Mutational analysis of a minibinder against a DUF1904 domain-containing protein

The binder covers a surface of the DUF1904 domain-containing protein made up of a strand near the C-terminus, several loops and part of a helix, where hydrophobic side chains lie among basic ones. All structures and outcomes described here are computed, and reflect how a prediction model sees the interface rather than any laboratory measurement.

Target sequence: MPFIRFKGFTGPQLEEVVPRITEQFALITNIPRERMKAERHDVQALTPSPASVEILMFQRDQEIHNRIASSMQAILEEADLPDVHIFFNILSPALYYKQGKPLTDYRLD

Starting binder, 75 residues: QPLTTTAADLRNPNFRRYMELEHRRRRRGGGATEEEAEEEAELAGDEAAQLAKAFASQLSDEQFDDIYEAMLALP

Co-folded model of the target and the binder:
Amino acid sequence: MPFIRFKGFTGPQLEEVVPRITEQFALITNIPRERMKAERHDVQALTPSPASVEILMFQRDQEIHNRIASSMQAILEEADLPDVHIFFNILSPALYYKQGKPLTDYRLD
Amino acid sequence: QPLTTTAADLRNPNFRRYMELEHRRRRRGGGATEEEAEEEAELAGDEAAQLAKAFASQLSDEQFDDIYEAMLALP
């Protein structure tokens, strides 16, 4: 499920980091890499704002979230992007819909 | 008859353990380690684990991963 939304980055910056970020994300979470949805969002800052990474996923243990953020920070620092704010937007499976049904209401009909 | 699952099933320790073993197998593209095979054998007599096995057997990898991620989000 995870969506990884990069705001305030250029395409070339993301070409450098996204493959490594998605690889480490998959290893840390044990979620198949092909399920990672990395997106560049073109934003116009109306006030001074850092670049940010918004991570949409279901709740995991705090240690897992910490490892994701720490790994991502390290990768961004290596690419000379140290001032990036990383945060999680935790979704509920009961409010995540595929084909009009929430994931907690799973049936094979 | 299609099987369904409930939040209570997703919280049951033996149901969850079977789902974890199945997740590992799917991630590897099949097979199990010797230790995983022993763990599955220990679960073979457990009613909740057998429900998980029957339920998971109906799912594609994508459907399984969706439910597995939902399960991990429950306390």

At the start, the binder's fifth helix supplies most of the interface, meeting target residues that include Arg35, Phe58, Pro93 and Lys98. Its N-terminal segment and fourth helix lie against the target strand at Tyr106 to Leu108, and its second helix reaches the target loop at Asn30 to Pro32. Each candidate is made from, and compared with, the best design so far.

Candidate 1. Mutating proline 2 to serine, in the binder's N-terminal loop, leaves predicted affinity about the same. Pro2 rests against target Leu108, whereas Ser2 hydrogen-bonds to target Asp109. The nonpolar and polar contacts appear to be of similar value, and the starting design is retained.

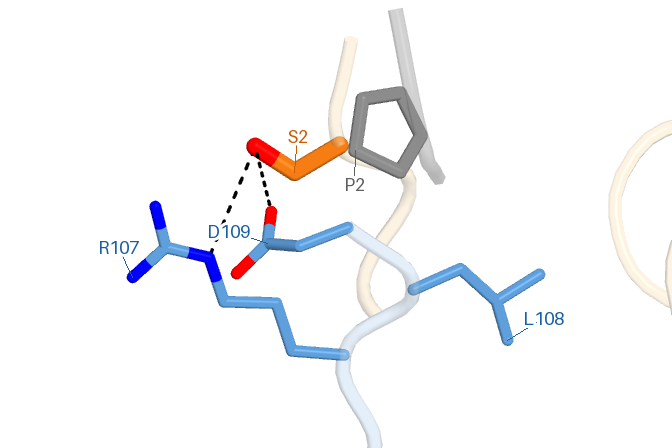
Proline 2 to serine, with the old binder laid onto the new pose, showing the old side chain in gray, the new in orange and target Arg107, Leu108 and Asp109 in blue. Each close-up shows one of several predicted models, with close polar atoms joined by dashes; a bond that most other predictions lack is treated as absent in the text.

Candidate 2. Phenylalanine 55 to tyrosine, in the binder's fourth helix, makes little difference to predicted binding. Phe55 lies against target Tyr106, while Tyr55 has no lasting contact with the target. This aromatic contact therefore seems to contribute little in the starting design, and the mutation is not kept.

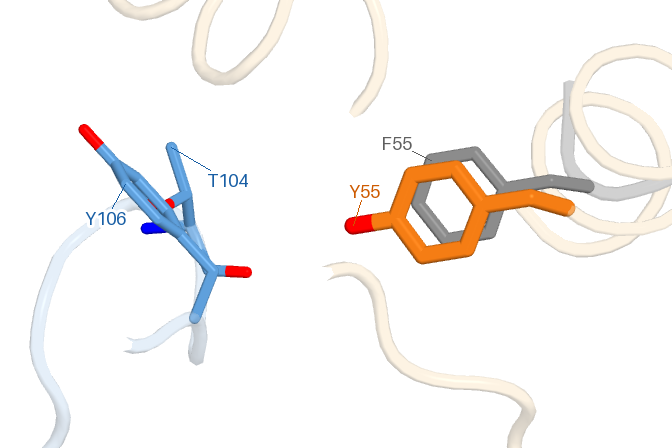
Phenylalanine 55 to tyrosine, with target Thr104 and Tyr106.

Candidate 3. With lysine 53 to glutamine, also in the binder's fourth helix, predicted affinity is essentially unchanged. Neither side chain engages the target consistently, so removing the charge has no evident bearing on the interface. Lys53 stays.

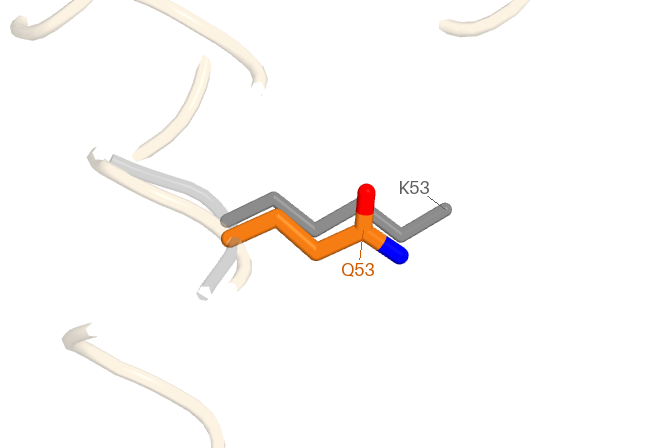
Lysine 53 to glutamine, with no target residue close enough to be drawn.

Candidate 4. Threonine 5 to valine, in the binder's strand, and isoleucine 67 to leucine, in its fifth helix, are together predicted to strengthen binding. Thr5 only grazes target Tyr106, but Val5 packs against it and pairs with it through a backbone hydrogen bond. Leu67 keeps the contact that Ile67 makes with the same tyrosine. Binder Leu10 also reaches that residue, while binder Gln63 leaves it and binder Pro2 leaves target Leu108. The new strand pairing plausibly helps, although neither mutation can be credited alone. Both are carried forward.

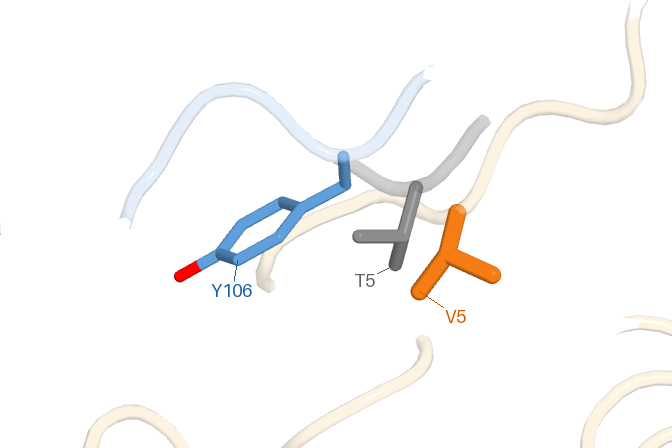
Threonine 5 to valine, with target Tyr106.

Candidate 5. Aspartate 65 to alanine and leucine 72 to phenylalanine, both in the binder's fifth helix, are predicted to weaken binding. The new side chains still touch target Arg35 and Arg60, respectively. Farther away, binder Leu3 and Val5 lose their backbone bonds to target Leu108 and Tyr106, and binder Gln58 comes off that leucine. Lost pairing, or the removal of an acid beside an arginine, could be responsible. Neither mutation is kept.

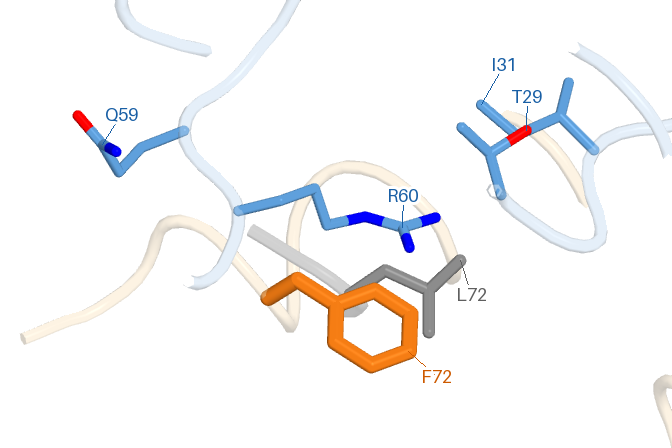
Leucine 72 to phenylalanine, with target Thr29, Ile31, Gln59 and Arg60.

Candidate 6. On mutation of glutamine 63 to aspartate, in the binder's fifth helix, predicted affinity rises sharply. Gln63 has no stable partner in the best design so far, whereas Asp63 forms a salt bridge with target Lys98, replacing the one from binder Glu62. Binder Ala7 gains packing and a backbone hydrogen bond with target Thr104, and binder Pro2 meets target Arg107, although binder Val5 and Leu10 stop packing against target Tyr106. A better placed negative charge may seat the helix so that the backbone pairing can extend. Asp63 is carried forward.

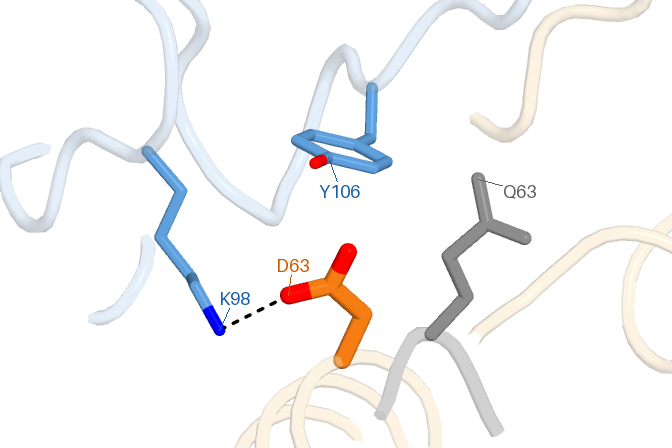
Glutamine 63 to aspartate, with target Lys98 and Tyr106.

Candidate 7. Alanine 73 to tyrosine, at the end of the binder's fifth helix, has no clear effect on predicted binding. Both residues touch target Phe58, Gln59 and Pro93, and binder Tyr68 adds a contact with target Ile31. The site seems to have room for a ring without rewarding it, and Ala73 remains.

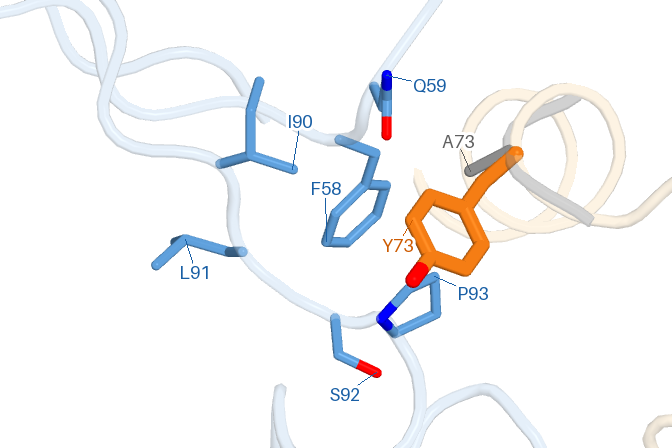
Alanine 73 to tyrosine, with target residues including Phe58, Gln59 and Pro93.

Candidate 8. After threonine 4 is changed to valine in the binder's strand, predicted affinity holds roughly steady. Thr4 brushes target Asp105, Tyr106 and Arg107, while Val4 settles against the arginine. Binder Phe55 also reaches that arginine, and binder Asp63 hydrogen-bonds to target Tyr106. These additions bring no evident advantage, so Thr4 is retained.

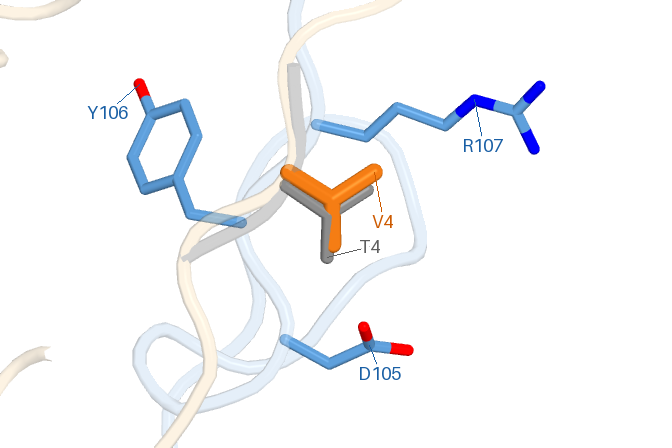
Threonine 4 to valine, with target Asp105, Tyr106 and Arg107.

Candidate 9. Alanine 70 to isoleucine, in the binder's fifth helix, is predicted to weaken binding greatly. Ala70 nestles among target Phe58, Pro93 and Leu103; Ile70 keeps the latter two but exchanges the phenylalanine for target Tyr106. Binder Leu3, Val5 and Leu10 gain packing along the target strand, yet binder Ala7 detaches from target Thr104 and binder Pro2 from target Arg107. The larger, branched side chain probably keeps the helix from sitting closely. The mutation is discarded.

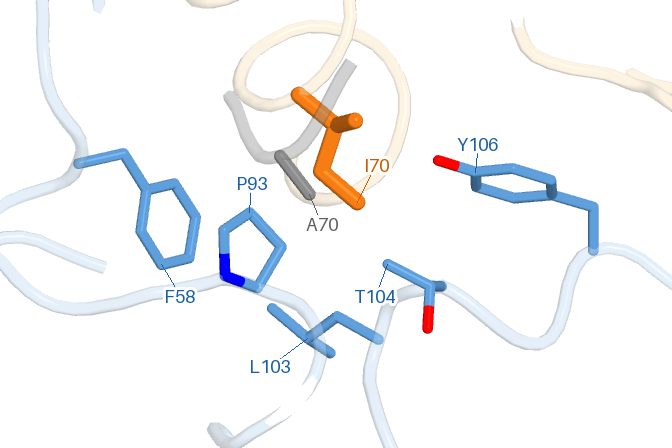
Alanine 70 to isoleucine, with target Phe58, Pro93, Leu103, Thr104 and Tyr106.

Candidate 10. With leucine 3 to tyrosine in the binder's strand and aspartate 66 to alanine in its fifth helix, predicted affinity falls steeply. Tyr3 preserves the backbone bond to target Leu108. Asp66 forms a salt bridge with target Lys98 and hydrogen-bonds to the backbone of target Met1, whereas Ala66 only touches target Leu103. Loss of the carboxylate is the likelier cause, but the mutations are not tested separately. Both are dropped.

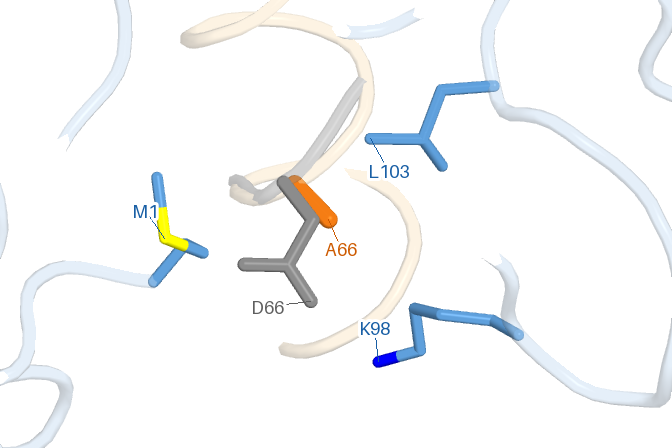
Aspartate 66 to alanine, with target Met1, Lys98 and Leu103.

Candidate 11. Arginine 27 to phenylalanine, in the binder's second helix, leaves predicted binding much as it is. Arg27 hydrogen-bonds to target Asn30 and leans on target Pro32, while Phe27 lies across both and the intervening Ile31. Binder Glu62 also gains a salt bridge with target Lys37. Broader packing may offset the lost hydrogen bond, and Arg27 stays.

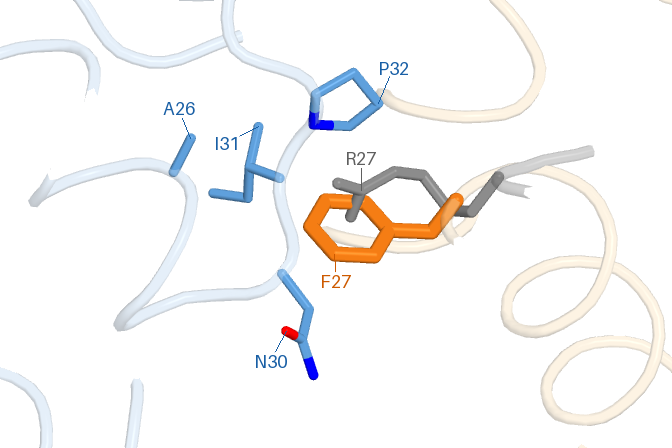
Arginine 27 to phenylalanine, with target Ala26, Asn30, Ile31 and Pro32.

Candidate 12. Leucine 3 to isoleucine, in the binder's strand, is predicted to strengthen binding. Both residues make the same backbone bond to target Leu108, so the local contacts do not explain the gain. Binder Leu67 now packs against target Leu103 and Tyr106, while binder His23, Gln58 and Glu69 lose contacts with target Asn30, Leu108 and Met1, respectively. Isoleucine is beta-branched and favors an extended backbone, which may steady the strand. Ile3 is carried forward.

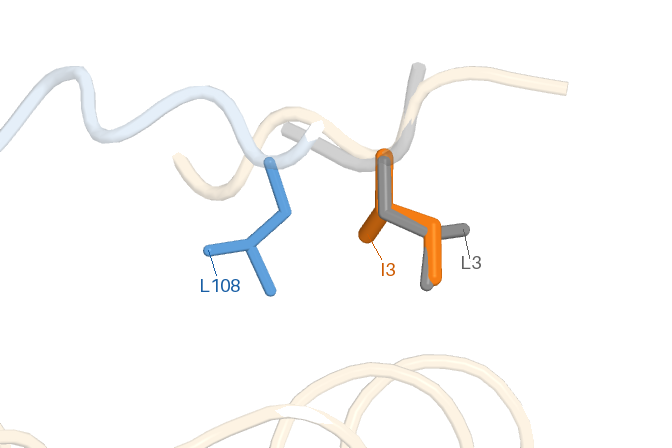
Leucine 3 to isoleucine, with target Leu108.

Candidate 13. When alanine 70 is mutated to threonine in the binder's fifth helix, predicted affinity falls markedly. Thr70 keeps alanine's contact with target Pro93 but trades target Phe58 and Leu103 for Tyr106. Binder Ala7 again leaves target Thr104, and binder Asp66 loses its hydrogen bond to target Met1. Even this modest branched side chain appears too large, and its hydroxyl may suit the nonpolar site poorly. Ala70 is retained.

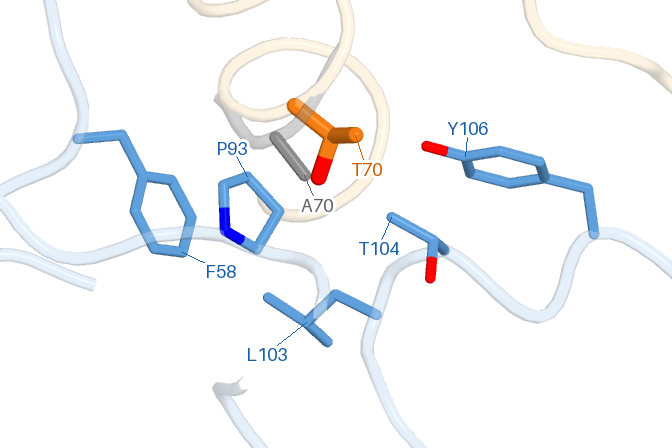
Alanine 70 to threonine, with target Phe58, Pro93, Leu103, Thr104 and Tyr106.

Candidate 14. Phenylalanine 55 to tyrosine and glutamate 69 to glutamine, in the binder's fourth and fifth helices, are together predicted to weaken binding. Tyr55 gives up phenylalanine's contacts with target Tyr106 and Leu108. Gln69 still touches target Ile31 and Phe58 and gains a hydrogen bond to target Met1, but lacks glutamate's salt bridge with target Arg60. The binder shifts, and its Ile3, Val5 and Ala7 lose their backbone pairing. The neutral result of candidate 2 points toward the lost charge, though that test uses an earlier design. Neither mutation is kept.

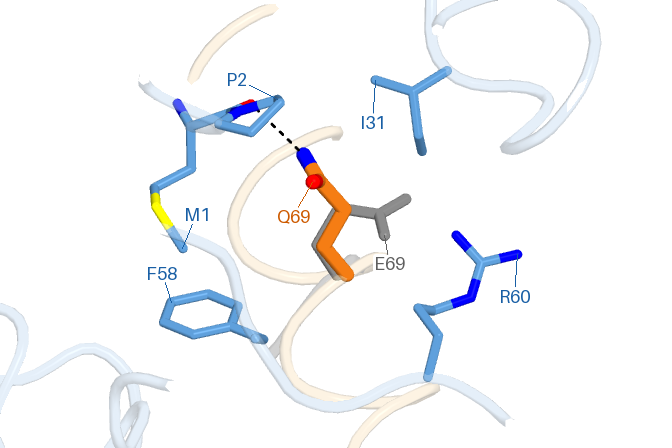
Glutamate 69 to glutamine, with target Met1, Pro2, Ile31, Phe58 and Arg60.

Candidate 15. Glutamate 69 to proline, in the binder's fifth helix, produces a large fall in predicted affinity. Pro69 touches only target Ile31, losing target Phe58 and the salt bridge with target Arg60. Binder Asp66 and Leu67 also lose packing, and new hydrogen bonds from binder His23 to target Asn30 do not compensate. Proline lacks a backbone amide hydrogen and probably distorts the helix as well as removing the charge. Glu69 remains.

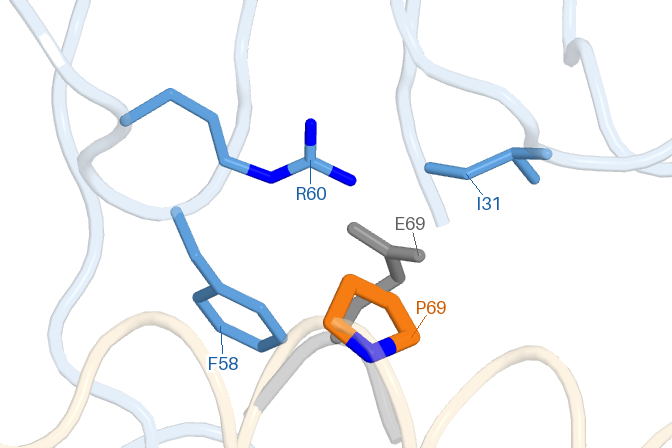
Glutamate 69 to proline, with target Ile31, Phe58 and Arg60.

Candidate 16. Valine 5 to isoleucine in the binder's strand, combined with alanine 70 to isoleucine in its fifth helix, is predicted to weaken binding severely. Ile5 touches target Tyr106 without valine's backbone bond. Ile70 again exchanges target Phe58 for Tyr106, and binder Ala7 separates from target Thr104. Candidate 9 suggests that Ile70 could account for the loss, leaving the effect of Ile5 uncertain. Both are discarded.

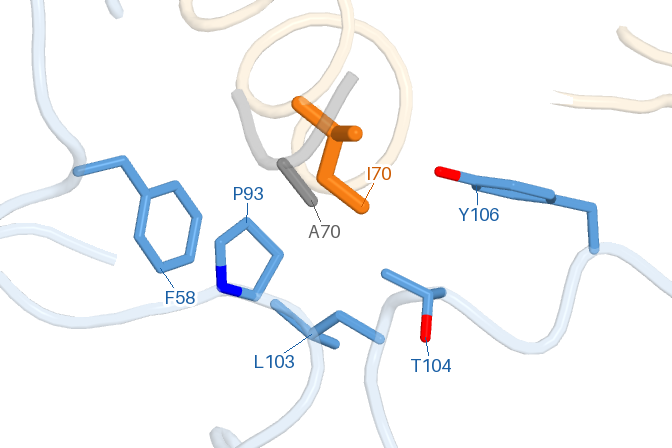
Alanine 70 to isoleucine, with target Phe58, Pro93, Leu103, Thr104 and Tyr106.

The best design overall is candidate 12, which carries leucine 3 to isoleucine, threonine 5 to valine, glutamine 63 to aspartate and isoleucine 67 to leucine. It is predicted to bind far more strongly than the starting design, and its interface is modelled with confidence.

Final binder: QPITVTAADLRNPNFRRYMELEHRRRRRGGGATEEEAEEEAELAGDEAAQLAKAFASQLSDEDFDDLYEAMLALP

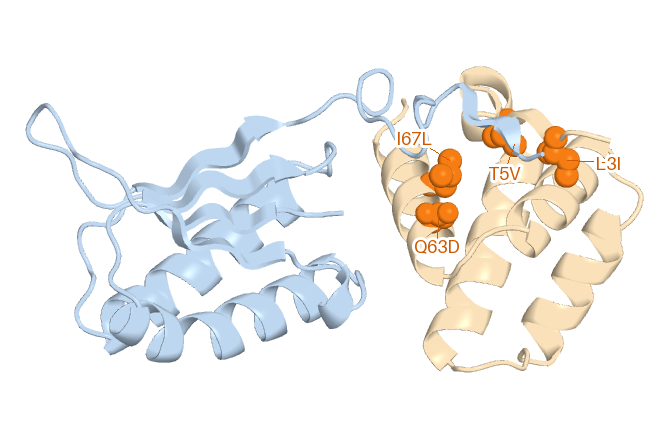
The final complex, with the target in pale blue, the binder in pale orange and side chains that differ from the start as orange spheres.

The predictions favor a binder that pairs its backbone with the target's C-terminal stretch, here through binder Ile3, Val5 and Ala7 opposite target Leu108, Tyr106 and Thr104. Hydrophobic, beta-branched residues appear to suit binder positions 3 and 5, although Val5 enters only together with Leu67, which covers target Leu103 and Tyr106. On the fifth helix, the predictions favor acids facing the target's basic residues: binder Asp63 and Asp66 toward Lys98, binder Glu69 toward Arg60 and, less certainly, binder Asp65 toward Arg35. The evidence is cleanest for Asp63. At binder position 70, a small alanine is preferred against target Phe58, Pro93 and Leu103.

Binder positions 2, 4, 27, 53 and 73 tolerate the substitutions tried, without predicted gain. The changes that the predictions argue against are a larger, branched side chain at binder position 70, proline at position 69, and removal of the fifth helix's target-facing negative charges.